# Editing a minibinder against a bacterial HxlR family regulator

The starting design is a helical minibinder of 75 residues, modelled against a bacterial HxlR family transcriptional regulator.

Starting design: SSEKLKKEIEKIRERIDKEFPDKDPDLAKYKEELKNAKTIEEAKKAIRLLRAVAQMYGEEYEDVFDKFLEEVEAL

Target: MAMKKERKGDAYSARCPARLVLDQIGDKWTVLILGVLVKQPTRFNELKRRLQGVSQKMLGQTLKKLERNGLVTRQVFATVPVTVEYAITPLGRTLAGTVDALRQWAEQHIDEVTRAQERFDARP

In silico complex, binder last:
């Protein structure tokens, strides 16, 4: 038996903390939010408008998780009206390119994936 | 009056505490600002800040805070 010291970030281990980050990465709203924020700090209402179909509650929950994981920051401005703005962190920037590659793959291959789904569903 | 404002603020703070059990640092900050408000305008400012943060928890909270603003305005 080889009791190798567990490497940090062994995602194949059931107890690996890195799986929590993978769960975050697998969330479509995370992918889209980071894609917007990597370009510029963005207000909550603008994120909601750009992420068509996201509920306000789902957007808020996703942003809270991103903030808790150190990927974004939140700032409230006492403007008229009051504004809430999110910005990507340096840690979030290291992730943004990776998740953008997932978005690009999905956009580039959705027609092929759809055709595969149709073939599967057409089987007796 | 000052007494009417203090009573209304406490009612609003109690309702907020029931609605938002989560420990959001901005909500906590602005609840304290509301507690310390001495004028209707100070109270309204705090409520607007609370509203802006609360919107992240759901659209239904916009109406809740708009009603709080109306209640304070009526004083």

Binder helix 3 lays L49, A52, Q55 and M56 across a surface that includes target F44, A78 and V82. Acidic side chains flank it: D24 and D26 pair with target R74, D22 with target K64, and E59 with target K48. Residues belong to the binder unless marked as the target's. Every structure and effect here comes from a computed prediction of the interface, not from measurement.

Candidate 1. G58Q replaces a loop glycine that grazes target Q56 and K57. The binder is predicted to be looser than the running best, and the edit is dropped. Q58 finds no steady partner, and although Y57 gains packing against target K64, Q55 loses target F44. The added side chain may shift the neighbouring helix end.

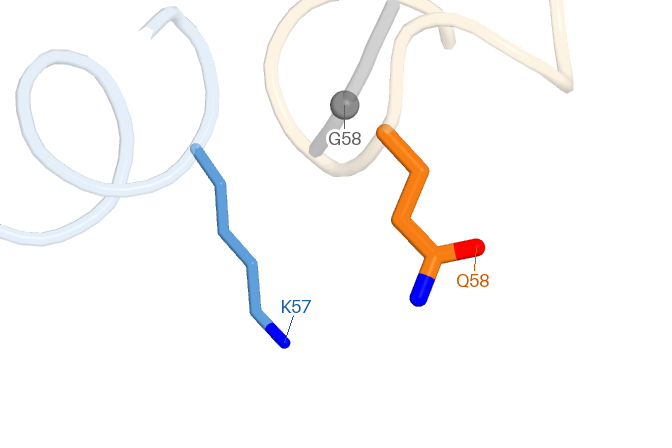
G58Q beside target K57, with the old side chain gray, the new one orange and the target blue. The close-ups each come from a single predicted structure, whose polar contacts are dashed; the text goes by what most predictions agree on, which may be fewer bonds.

Candidate 2. L27I changes a helix 2 leucine that has no lasting target contact. If tested, it is expected to come out ahead, and it becomes the running best. I27 makes no steady contact either, so the contacts do not explain the gain. In this design M56 lies against target F44, G60 and R74.

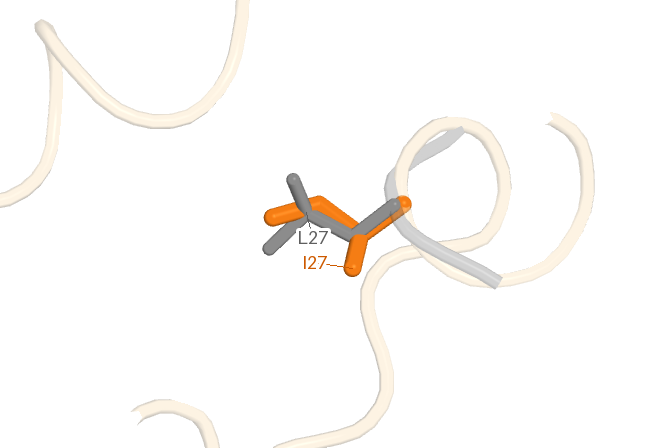
L27I, with no target residue near enough to draw.

Candidate 3. L49V/Q55M/E59Y edits helices 3 and 4. L49 rests on target A78 and V82, Q55 covers target F44 and makes a backbone hydrogen bond with target Q56, and E59 leans on that same glutamine. Relative to the running best, this is a far poorer predicted binder and is discarded. V49 loses target V82, M55 loses target F44, and Y59 has no steady contact. Y30 and E62 also lose contacts, and gains elsewhere apparently cannot compensate.

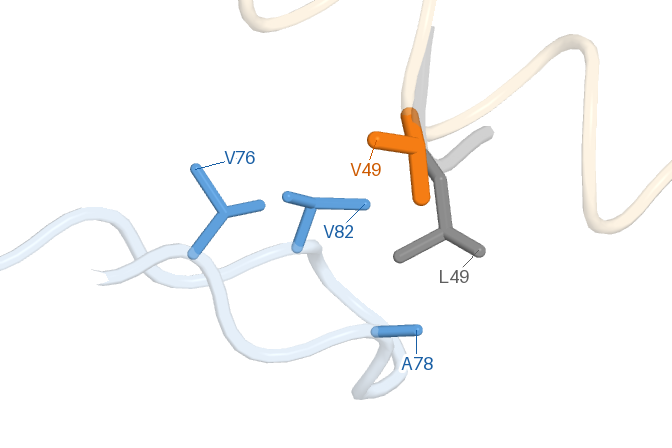
L49V with target V76, A78 and V82.

Candidate 4. D22S/L49K/A52G removes the loop salt bridge to target K64 and changes two helix 3 residues that meet target V82. The computed verdict is greatly reduced binding, so the edits are dropped. The binder can no longer be placed reliably. Adding charge and removing a methyl group at a nonpolar patch may both hurt, but neither is tested alone.

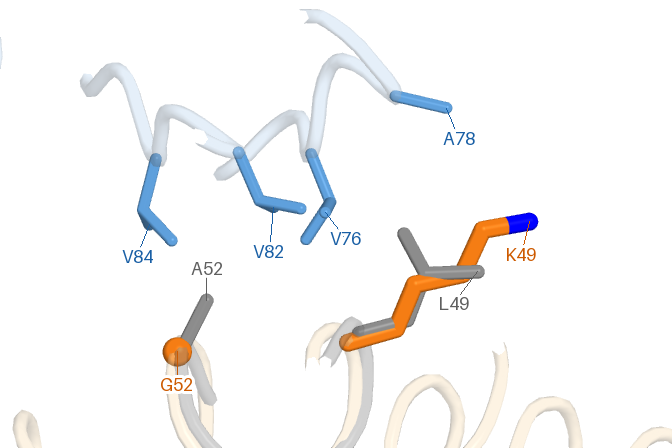
L49K and A52G laid onto the earlier design's pose, with target V76, A78, V82 and V84.

Candidate 5. Q55N shortens the helix 3 amide that contacts target F44 and Q56. The edit weakens predicted affinity and is not kept. The backbone hydrogen bond survives, but packing against target F44 goes, as do the contacts of M56 with target G60 and E62 with target Q56. Asparagine probably lacks the reach to cover the ring.

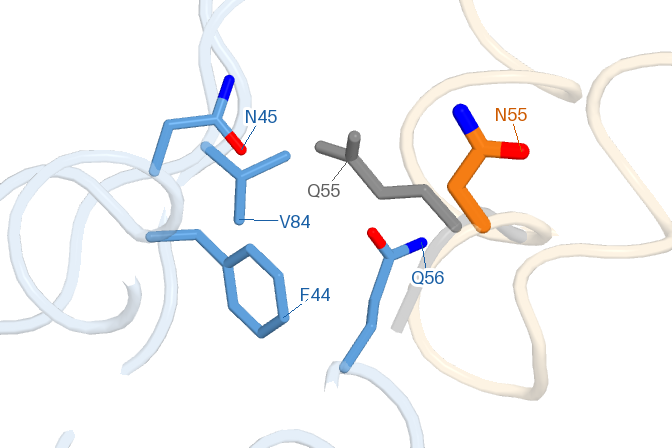
Q55N with target F44, N45, Q56 and V84.

Candidate 6. R48M/L49K/Q55M alters helix 3, where R48 brushes target V82, L49 covers target A78 and V82, and Q55 meets target F44 and Q56. The variant is expected to bind much more weakly than the running best and is set aside. No dependable arrangement emerges. L49K and Q55M each recur from a poorly faring combination, which makes them suspects without isolating either.

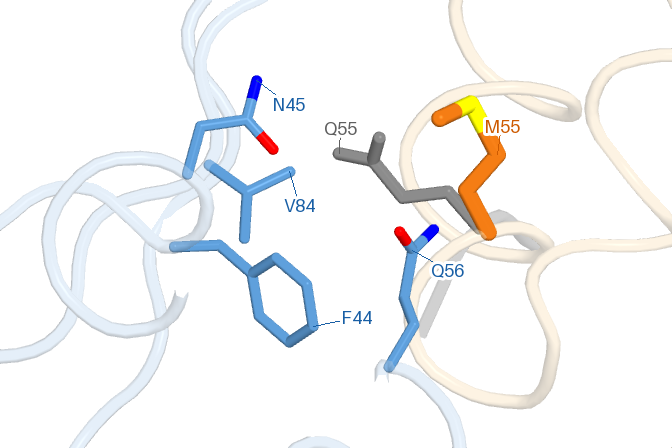
Q55M with target F44, N45, Q56 and V84.

Candidate 7. A52V/M56E/E59Q spans helices 3 and 4. A52 touches target V82, M56 touches target F44, G60 and R74, and E59 touches target Q56. Binding is modelled as looser, so the running best stands. V52 adds target T83 and V84, while E56 gains a salt bridge to target R74 and a hydrogen bond to target Y86. However, E56 leaves target F44 and sits near the like charge of target E67, and Q59 keeps only slight contact. These costs may outweigh the new bonds.

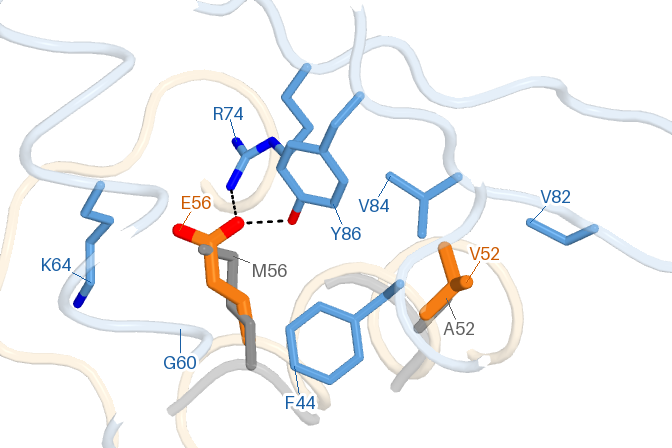
M56E and A52V with target residues including F44, R74, V82, V84 and Y86.

Candidate 8. Q55K puts a positive charge where glutamine meets target F44 and Q56. In a test, it is predicted to fall behind the running best, so glutamine stays. K55 keeps the backbone hydrogen bond and adds a hydrogen bond to target N45, and M56 and Y57 gain some packing. Yet position 55 again loses target F44, and M56 loses target G60, suggesting that glutamine's fit matters more than an extra polar bond.

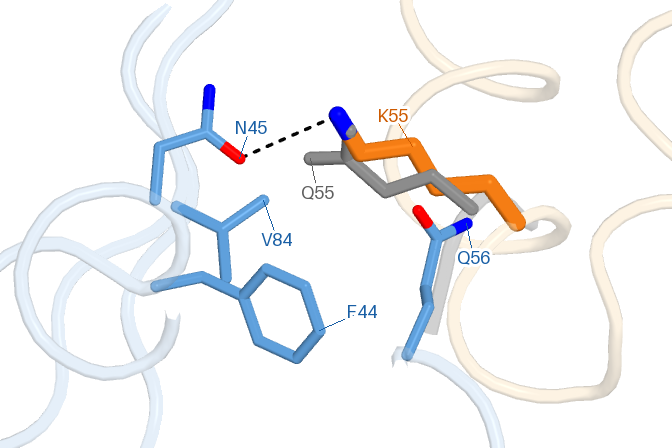
Q55K with target F44, N45, Q56 and V84.

Candidate 9. D22W/M56F/E59T replaces the loop partner of target K64, the helix 3 methionine against target F44, G60 and R74, and a helix 4 contact with target Q56. Relative to the running best, the result is a much poorer predicted binder and is dropped. Its placement becomes uncertain. A rigid ring may crowd position 56, though the other edits could equally be responsible.

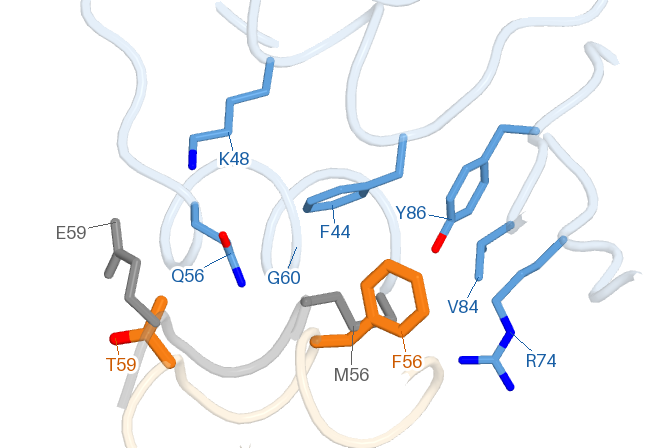
M56F and E59T with target residues including F44, K48, Q56 and R74.

Candidate 10. Y57G strips a helix 3 tyrosine that only skims target K57 and K64. The predicted verdict is sharply reduced binding, and tyrosine is retained. G57 still skims target K57, so the contact change seems too small to explain the result. Glycine may destabilize the helix or remove support within the binder.

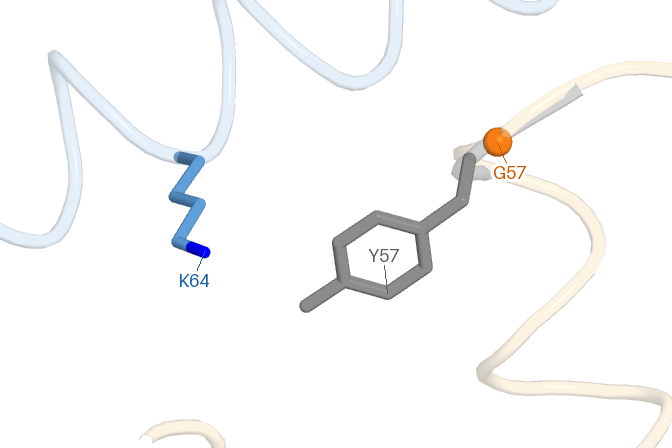
Y57G with target K64.

Candidate 11. P25L changes a helix 2 proline in light contact with target R74. It greatly weakens predicted affinity and is not kept. The binder has no well-defined position afterwards. Proline restricts the backbone, and here it may orient the flanking D24 and D26 toward target R74.

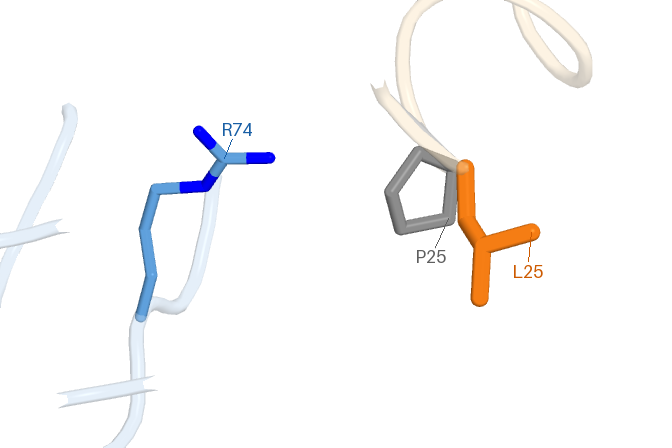
P25L with target R74.

Candidate 12. D26G/Q55R/Y57F removes a helix 2 salt bridge to target R74, replaces the glutamine on target F44, and takes the hydroxyl off the tyrosine near target K64. The variant is expected to show far weaker binding than the running best and is discarded. No reliable complex is obtained. Losing the aspartate is a plausible cause, though inseparable from the other edits.

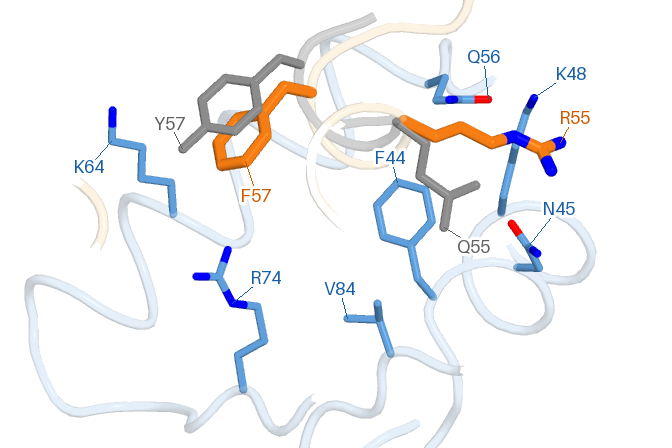
Q55R and Y57F laid onto the earlier design's pose, with target residues including F44, Q56 and K64.

Candidate 13. D24A/D26N/M56L neutralizes both aspartates paired with target R74 and swaps the helix 3 methionine that also touches it. The binder is computed to be far looser, leaving the running best unchanged. Where it sits is unclear. Neither alanine nor asparagine can form a salt bridge, so lost charge pairing is a likely contributor.

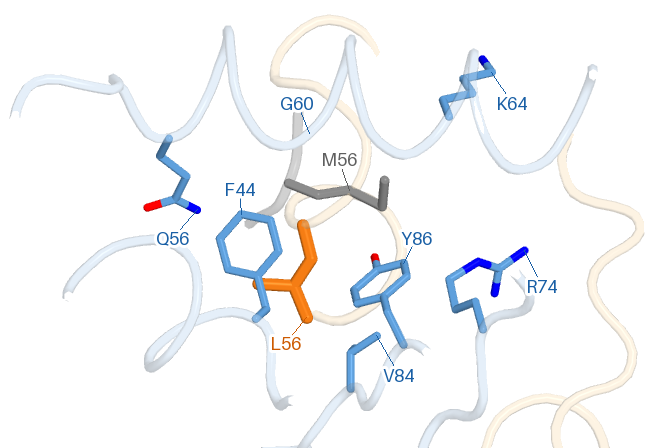
M56L with target residues including F44, G60 and R74.

Candidate 14. D26A/L49Y/G58D edits the helix 2 partner of target R74, the helix 3 leucine on target A78 and V82, and the loop glycine near target Q56 and K57. If tested, it is expected to finish far behind the running best, and it is dropped. Its contacts cannot be assigned with confidence. A missing salt bridge, a bulky ring and a less flexible loop could each contribute.

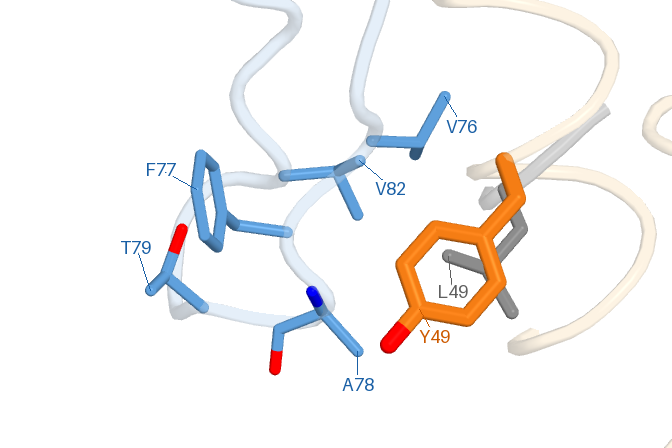
L49Y laid onto the earlier design's pose, with target residues including V76, A78 and V82.

Candidate 15. Y30I/Y57E/E62Y replaces the helix 2 ring on target V76, the helix 3 ring near target K64, and the helix 4 hydrogen bond to target Q56. Against the running best, this makes a far poorer predicted binder and is set aside. No trustworthy placement results. As with Y57G, losing tyrosine 57 may matter, but its share is unknown.

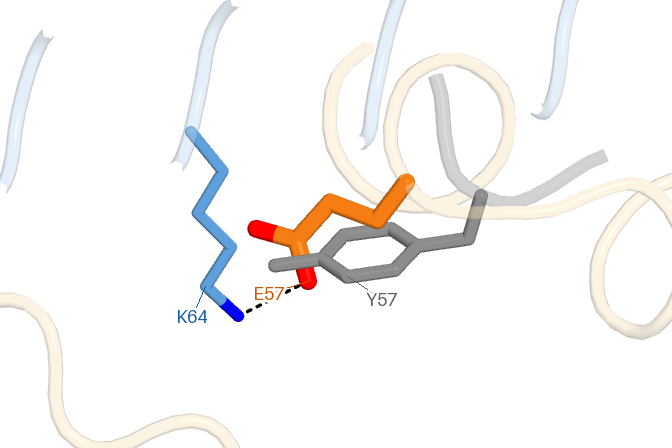
Y57E with target K64.

Candidate 16. D24E/Y30T/V53E lengthens the loop acid paired with target R74, shrinks the helix 2 residue on target V76, and charges a helix 3 valine that lightly touches both. The modelled verdict is heavily reduced binding, and the edits are dropped. The binding geometry is unresolved. Glutamate and threonine may be too polar for the surface around target V76.

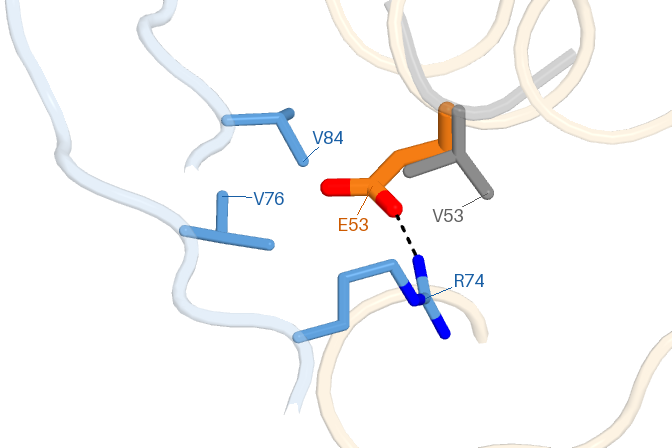
V53E with target R74, V76 and V84.

Candidate 17. R13Y/V53I/M56T changes a helix 1 arginine without steady target contact, the valine at the edge of target R74 and V76, and the methionine on target F44, G60 and R74. It greatly improves predicted affinity and becomes the running best. I53 and D26 now pack against target V76, T56 keeps only target F44, and Y13 finds no lasting partner. Fuller nonpolar packing beside a smaller residue 56 may seat the helix better, but no edit can take the credit alone.

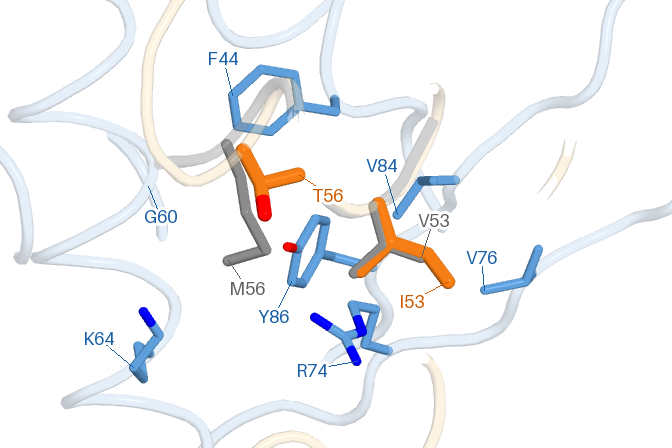
M56T and V53I with target residues including F44, R74 and V76.

The overall best design carries R13Y/L27I/V53I/M56T. Its interface is modelled with confidence, and it is predicted to bind far better than the start.

Final design: SSEKLKKEIEKIYERIDKEFPDKDPDIAKYKEELKNAKTIEEAKKAIRLLRAIAQTYGEEYEDVFDKFLEEVEAL

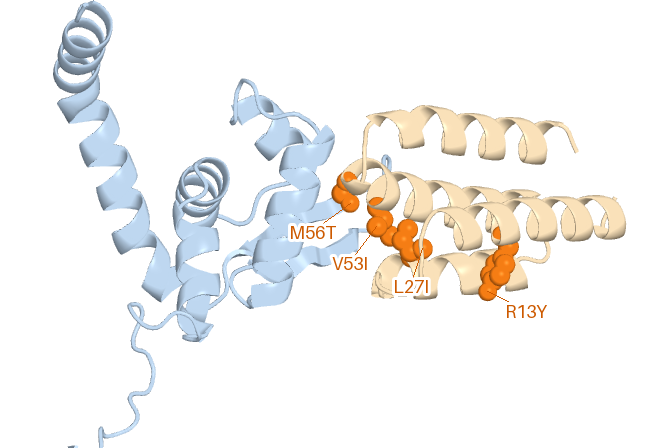
The whole final complex, with the target pale blue, the binder pale orange and side chains that differ from the start as orange spheres.

The predictions favor a binder that covers target V76, A78 and V82 with largely nonpolar side chains: tyrosine at 30, leucine at 49, alanine at 52 and isoleucine at 53. At target F44 they favor glutamine at 55 and, in the final combination, compact threonine at 56. Around this core, D24 and D26 supply negative charge to target R74, Y57 rests on target K64, and Q55, E59 and E62 engage target Q56. Isoleucine is preferred to leucine at 27 despite making no steady contact.

The predictions disfavor asparagine or lysine at 55, leucine in place of P25, glycine in place of Y57, and glutamine in place of G58. Less certainly, because the evidence comes from combined edits, they argue against neutralizing the aspartates at 24 and 26 or placing charge at 49, 53 or 56.